Tuning a minibinder against a ribonuclease H-like protein

Tryptophan is the signature residue of this binding site, which lies on a ribonuclease H-like protein from Amniota. Its broad indole ring offers a surface for nonpolar side chains and an NH for hydrogen bonding. Every structure here, and every gain, loss or tie, is a computational estimate rather than a measurement.

Target sequence: MYCSDAPKETLVTPPEKSPIQEGKYPIPEDAWYTDGSSKGNPSKWRAIAYHPSTETIWFDERDGQSSQWAELRAVWMVITKEPGDGILNICTDSWAMYQGLTLWIAQWATQEWTIHARPIWGKDMWLDIWNTVKHRTVCLYHVSGHQPLQSPGNDEADTLA

Starting binder: NILEEIIERIKRILSFLRRILREIDPDSPVAKKIRKIAAHYMNLLFIAMDILDADDDDDDDDQ

Structure prediction before any mutation:
């Protein structure tokens, strides 16, 4: 009867898929909005995470020029600092963050966060995110940067940044 | 403007590789190689975006 098994867990482990899920519209009201920017001279990157339902604002900044680093930092803050165990909904306007988080983070994990023995861009934050989302449901939404003024929270985050 | 062109080309490559991965056996040797290639391109994309941001900060019109 069972001389050959169909594809089962006992076979070669399939490639890991990112645990971060693509969110389905409409965006829940219980969602974080992340934003990153680089301003000033010399530049400082600023990361903002805003949760409109609770009016919670988390903010970080460091010297540096990269708005993409700030985008990653904003997502990192939500994932690593939000203490619950329920579904975590996050919005980003960065295509690159969306692709990296929902698709490619798992491949970087299999390569131990290196390419040709050098650490990938943003390794420490990608690793922290990975270790958290293995045990938590995260839904990520890609929002357009061309959206009109939709939310006072977006205006508030841009002002603080 | 060349760096913006490079960024857009990398995005198109990544979209193409994703489409191929959906159509082939994910455990095949080809799929494993394609995922490694895509991981390289995604990393290069972030590096290129950092470089683009730094060029704006190297303007010295107010300093």
């Amino acid at each position: 009867m069972y001389c050959s098994d169909a594809p089962k867990e006992t076979l070669v482990t399939p490639p890991e898929k990112s645990p971060i899920q693509e969110g389905k519209y409409p965006i829940p009201e219980d969602a974080w909005y992340t934003d990153g920017s680089s301003k000033g001279n010399p530049s400082k990157w600023r990361a903002i995470a805003y949760h409109p339902s609770t009016e919670t604002i988390w903010f970080d900044e460091r010297d540096g020029q990269s708005s993409q680093w700030a985008e990653l930092r904003a997502v990192w803050m939500v994932i690593t600092k939000e203490p619950g165990d329920g579904i975590l909904n996050i919005c980003t306007d960065s295509w690159a963050m969306y692709q990296g988080l929902t698709l490619w983070i798992a491949q970087w994990a299999t390569q131990e966060w290196t390419i040709h023995a050098r650490p990938i861009w943003g390794k420490d934050m990608w690793l922290d995110i990975w270790n958290t989302v293995k045990h938590r449901t995260v839904c990520l939404y890609h929002v357009s940067g061309h959206q009109p003024l939709q939310s006072p929270g977006n205006d508030e985050a841009d002002t603080l940044a | 403007n060349i760096l913006e062109e490079i960024i857009e080309r990398i995005k198109r490559i990544l979209s193409f590789l994703r489409r191929i991965l959906r159509e082939i056996d994910p455990d095949s040797p080809v799929a494993k190689k394609i995922r490694k290639i895509a991981a390289h391109y995604m990393n290069l994309l972030f590096i290129a975006m950092d470089i683009l941001d730094a060029d704006d900060d190297d303007d010295d019109d107010d300093q």

The 63-residue binder presents two helices. The first lies across the target's Trp95, Leu103 and Trp104. The second runs from the target's Trp104 past Trp108 and Trp121 to a polar patch around Ser66. Each trial alters the best binder so far, called the parent.

Trial 1. The predicted affinity conferred by F46L+A54K+D57N+D58A exceeds that of the starting design. In the second helix, Phe46 reaches the target's Ala96, Met97, Trp108, Trp121 and Trp126, whereas the smaller leucine settles against Trp108 and Trp121. Farther along, Lys54 grazes the target's Gly64, Asn57 hydrogen-bonds to its Ser43, and Ala58 stays clear. Leucine may fit more easily, or a less acidic tail may help, but no change is tested alone. This variant becomes the parent.

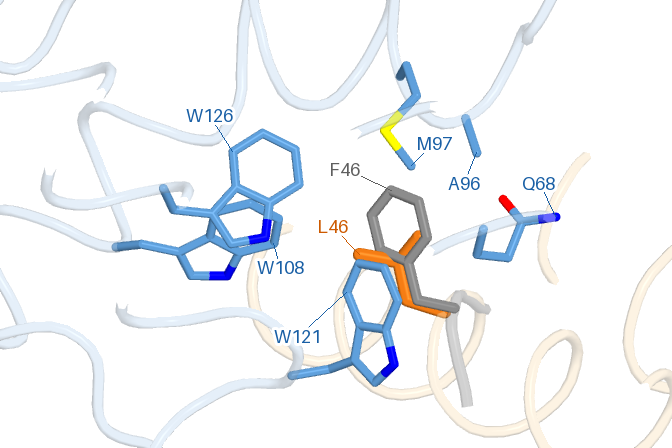
F46L beside the target's Trp108, Trp121 and Trp126, with the old side chain gray, the new one orange and target residues blue. These views use one predicted model apiece and draw its polar contacts as dashes; the text follows the consensus of the predictions, so the two can differ.

Trial 2. Carrying R18W+A39L+M49F, the binder is predicted to be much weaker than the parent. Tryptophan at first-helix position 18 touches the target's Trp95 and Leu103 but cannot replace arginine's salt bridge to Glu22. In the second helix, Leu39 lacks alanine's backbone hydrogen bond to the target's Trp108, while Phe49 adds contact with Trp121. The binder shifts, and its Leu14 and Leu21 leave the target's Trp104, suggesting that the added bulk unseats it. The parent stays.

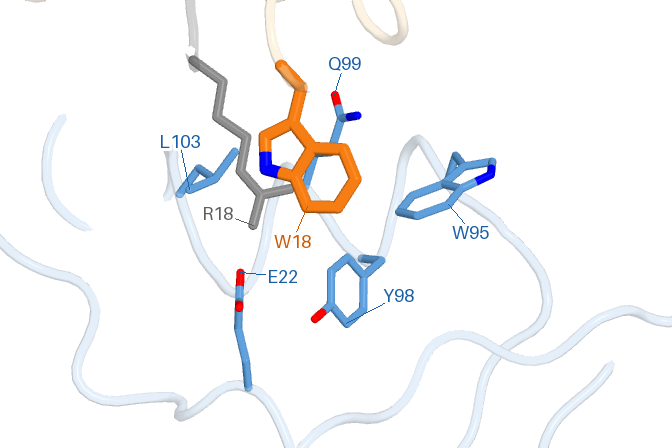
R18W with the target's Glu22, Trp95 and Leu103.

Trial 3. What K32H+N43Y+D53W+D60T does to modelled binding is weaken it sharply. No reliable placement emerges, so only the old contacts can guide us. Binder residues 32 and 60 have no lasting partners. Asn43, however, hydrogen-bonds to the backbone of the target's Trp121, and Asp53 to both the backbone and side chain of its Ser67. Large rings probably cannot reproduce these short polar links. The changes are dropped.

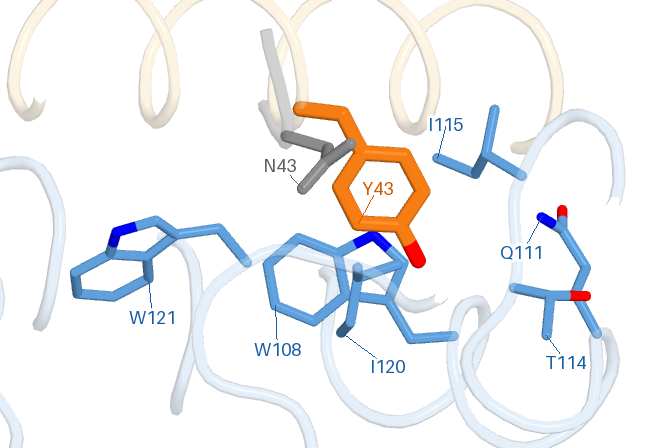
N43Y, overlaid on the parent's pose, near the target's Ile115, Ile120 and Trp121.

Trial 4. The L21N+K32P+N43D+L46A variant's predicted binding falls far short of the parent's, again without a trustworthy placement. The changes remove leucines that cover the target's Trp104, Trp108 and Trp121. Aspartate at binder position 43 cannot donate a hydrogen bond as asparagine does, and proline may disrupt the second helix. Any of these could contribute, and none is kept.

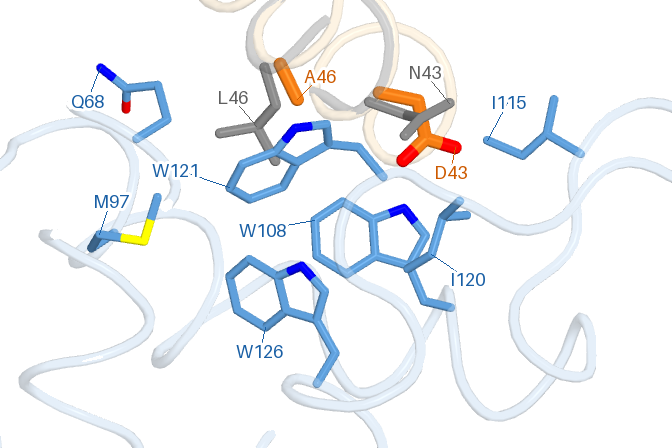
L46A and N43D, overlaid on the parent's pose, among the target's Trp108, Ile115, Ile120 and Trp121.

Trial 5. Within the binder, the K54Q change does not appreciably alter predicted affinity. Lysine only brushes the target's Gly64, and glutamine finds no steady partner, so little seems to be at stake at this end of the second helix. Lys54 remains.

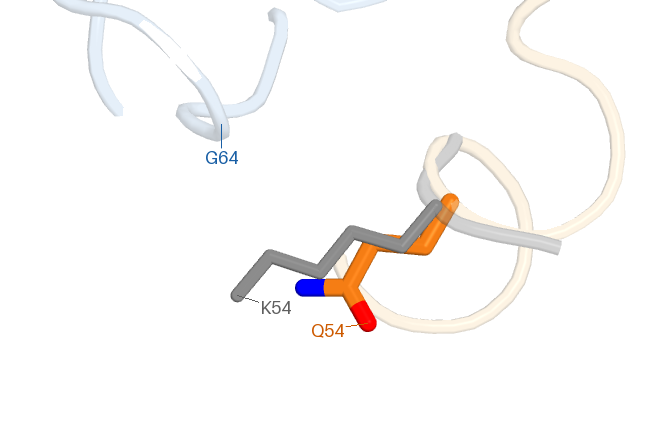
K54Q near the target's Gly64.

Trial 6. In the modelled complex, P26Y is an affinity-enhancing change. Proline, in the loop between the binder's helices, makes no sustained contact. Tyrosine rests against the target's Glu16 and Lys17 and hydrogen-bonds to the Glu16 backbone. Meanwhile the binder's Met42 gains the target's Trp95, and its Leu14 loses Trp104. The benefit could come from the new contacts or from freeing the loop of proline. This is the new parent.

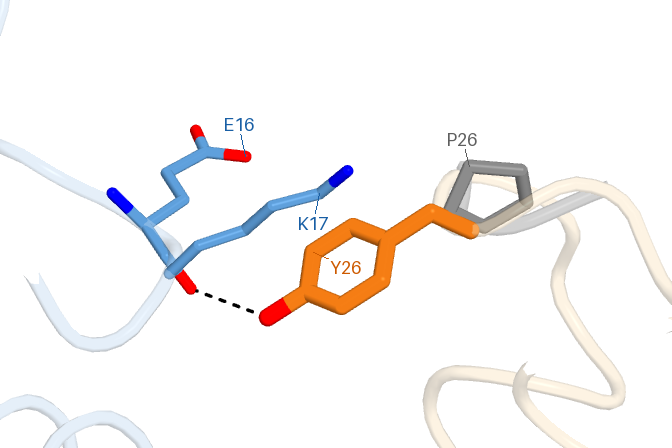
P26Y beside the target's Glu16 and Lys17.

Trial 7. The computed affinity conferred by K32I roughly equals the parent's. Neither side chain at this second-helix position engages the target, so the added hydrophobicity apparently has nothing to work on. The parent stands.

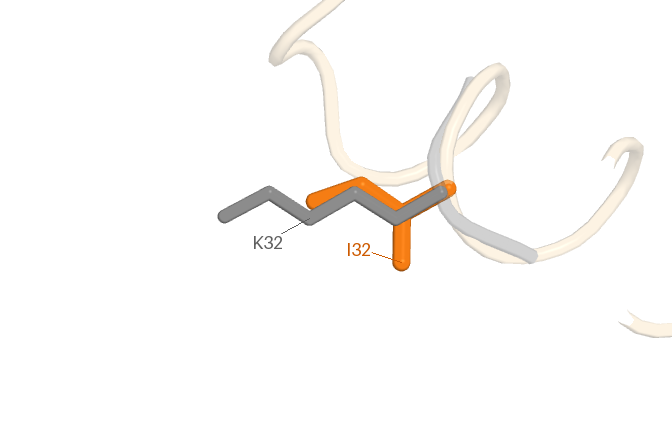
K32I, with no target residue close enough to draw.

Trial 8. Carrying Y26A+A38G+H40E, the binder is predicted to be stronger than the parent. Ala26 gives up tyrosine's contacts, so these are evidently dispensable here. In the second helix, Glu40 keeps histidine's contact with the target's Ile115 and adds a hydrogen bond to His116. Gly38 only skims the target's Trp104, where alanine sat against it, and the binder's Leu14 and Leu17 now meet that ring. Removing a methyl group may make room for the first helix, though the changes cannot be separated. All three go forward.

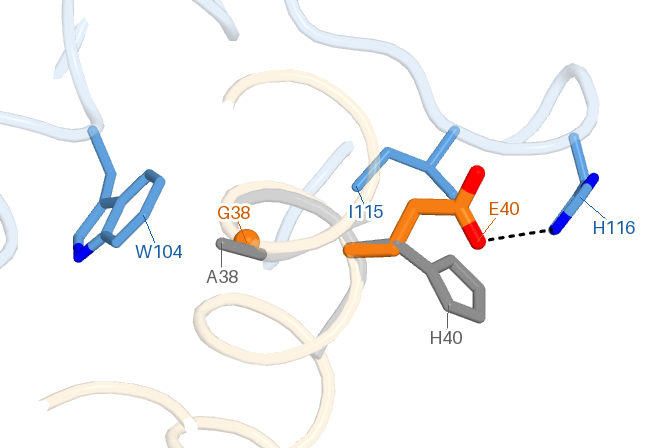
H40E and A38G with the target's Trp104, Ile115 and His116.

Trial 9. What M42R does to predicted binding is weaken it greatly. Met42, midway along the second helix, nestles among the target's Ala96, Gln99, Trp104 and Trp108. Arginine keeps the tryptophans and hydrogen-bonds to Gln107, but loses Ala96 and Gln99, and the binder adopts a different pose. This largely nonpolar hollow seems to suit methionine's slim, neutral chain much better. Met42 stays.

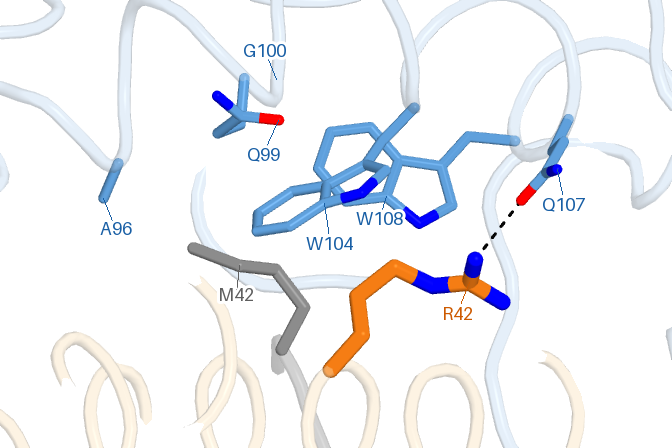
M42R among the target's Ala96, Gln99, Trp104, Gln107 and Trp108.

Trial 10. The K11N+L14I+R18M variant's modelled binding badly underperforms the parent's. All three changes lie in the first helix. Asn11 loses lysine's contact with the target's Trp95, and Ile14 trades Trp104 for Ala96. Met18 lies against the target's Trp95, Tyr98, Gln99 and Leu103, but forfeits arginine's salt bridge to Glu22 and hydrogen bonds to Gln99 and Thr102. The binder shifts, taking its Leu17 and Leu21 off the target's Trp104. As in trial 2, losing the arginine anchor is a plausible cause. The parent is retained.

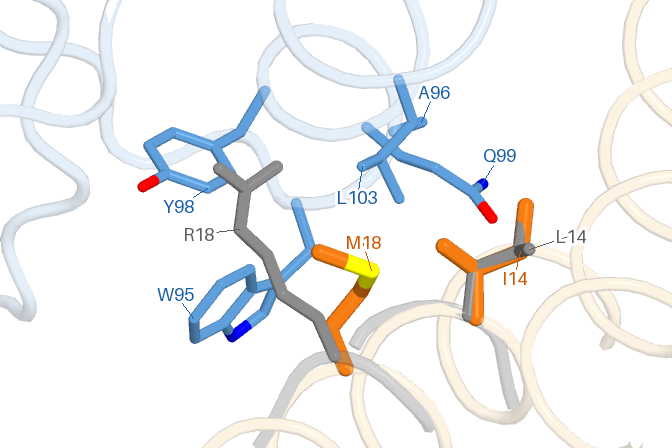
R18M and L14I, with the parent overlaid on the new pose, near the target's Trp95, Gln99 and Leu103.

Trial 11. Within the binder, L14Y+K36L+K54Q decreases predicted affinity. Position 36 remains marginal, and Gln54, neutral on its own earlier, loosens a contact with the target's Gln65. Tyr14 still touches the target's Trp95 and Trp104, but the binder's Arg18 loses its hydrogen bond to Gln99. The larger ring may disturb its neighbors, making it the likeliest cause. The variant is set aside.

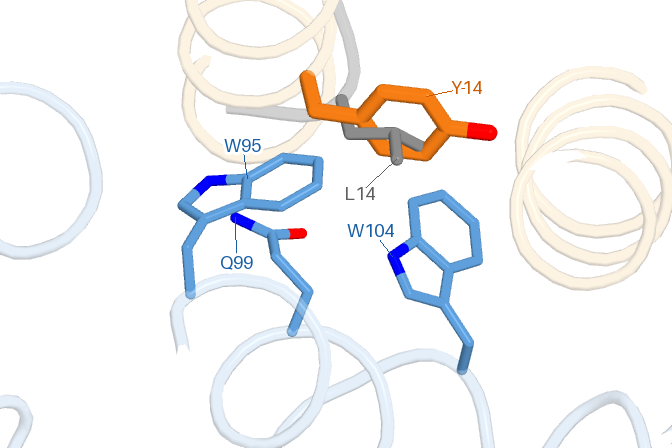
L14Y, with the parent overlaid on the new pose, beside the target's Trp95, Gln99 and Trp104.

Trial 12. In the modelled complex, K11I is an affinity-neutral change. Isoleucine leans on the target's Trp95 as lysine does, suggesting that carbon surface matters here more than charge. The binder's Leu17 loses the target's Trp104, and its Glu40 the hydrogen bond to His116, without evident cost. Lys11 remains.

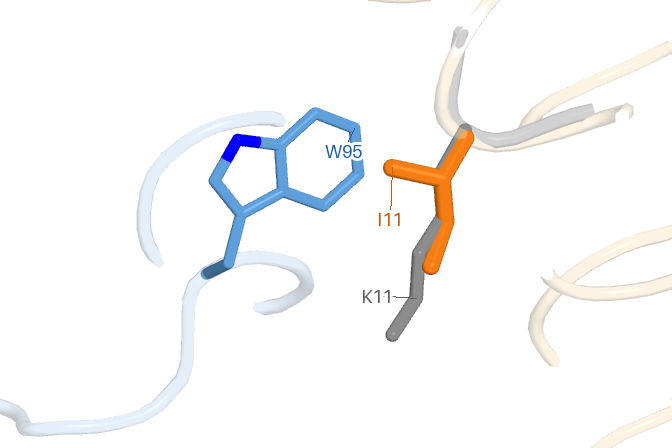
K11I against the target's Trp95.

Trial 13. The predicted affinity conferred by D27N matches the parent's. Aspartate in the binder's loop has no steady partner, and asparagine only grazes the target's Glu16, so this charge appears unimportant. The change is not adopted.

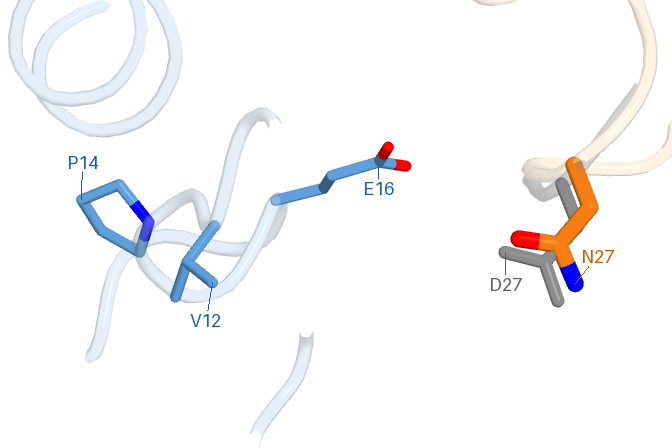
D27N near the target's Val12, Pro14 and Glu16.

Trial 14. Carrying D27S+M49E+D55I+D59N, the binder is expected to bind much as the parent does. Positions 27, 55 and 59 stay clear of the target. In the second helix, Glu49 keeps methionine's contact with the target's Gln68 and adds a hydrogen bond, perhaps offset by the cost of taking a carboxylate out of water. The parent continues.

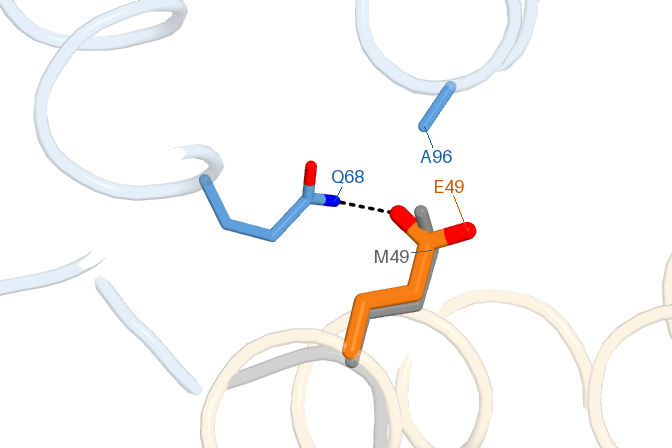
M49E beside the target's Gln68 and Ala96.

Trial 15. What I24N+G38A+M42F+K54A does to computed binding is weaken it severely. Loop position 24 makes no contact either way, and Ala54 lets go of the target's Gln65. Ala38 returns to the target's Trp104, while Phe42 keeps methionine's partners and adds Gly100. Yet the binder's Lys11 and Leu14 both leave the target's Trp95, and Leu14 also leaves Trp104. Extra bulk at the center may pry the first helix away. Nothing is kept.

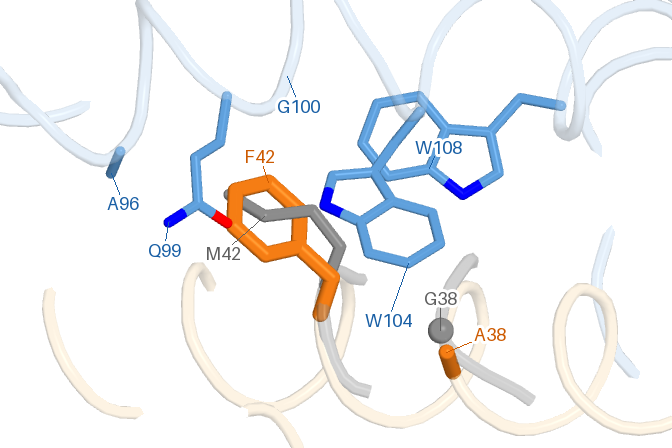
M42F and G38A among the target's Ala96, Gly100, Trp104 and Trp108.

Trial 16. The K36F+E40R+I47F variant's predicted binding parallels the parent's. Along the second helix, Phe36 stays peripheral, and Phe47 adds the target's Ile120 to isoleucine's contact with Trp121. Arg40 touches the target's Ile115 and hydrogen-bonds to His116 just as glutamate does, suggesting that either charge serves. The parent stays.

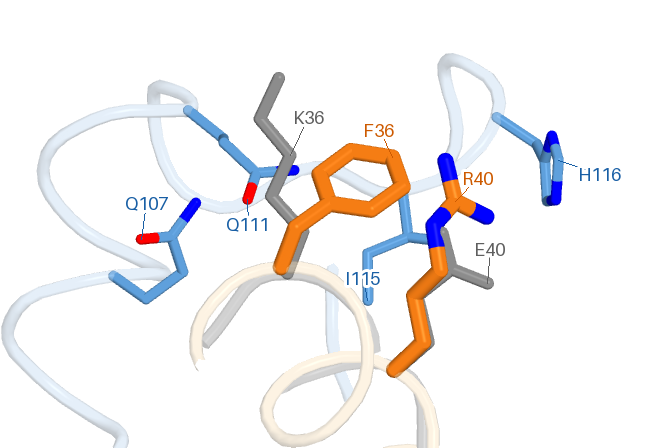
E40R and K36F near the target's Gln107, Gln111, Ile115 and His116.

The best design is therefore that of trial 8, predicted to bind far better than the start. It carries P26A+A38G+H40E+F46L+A54K+D57N+D58A.

Final binder: NILEEIIERIKRILSFLRRILREIDADSPVAKKIRKIGAEYMNLLLIAMDILDKDDNADDDDQ

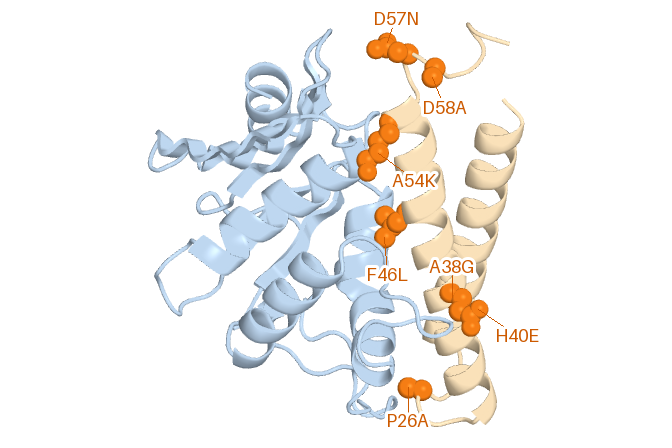
The final complex, with the target pale blue, the binder pale orange and side chains that differ from the start as orange spheres.

For this target, the predictions favor moderately sized nonpolar side chains over the tryptophans: binder Leu14 and Leu21 around Trp104, Met42 between Trp104 and Trp108, and Leu46 against Trp108 and Trp121, with small residues at 38 and 39. They also favor keeping the binder's polar anchors: Arg18 for the target's Glu22, Asn43 for its Trp121 backbone and Asp53 for its Ser67. Of these preferences, only Met42 is tested alone.

Binder position 11 accepts lysine or isoleucine, 40 a long polar side chain of either charge, and 49 methionine or glutamate, while 27, 32 and 54 appear permissive. The predictions argue against arginine at 42, large rings at 14, 42 or the anchors, and new contacts that come at the price of unseating the first helix.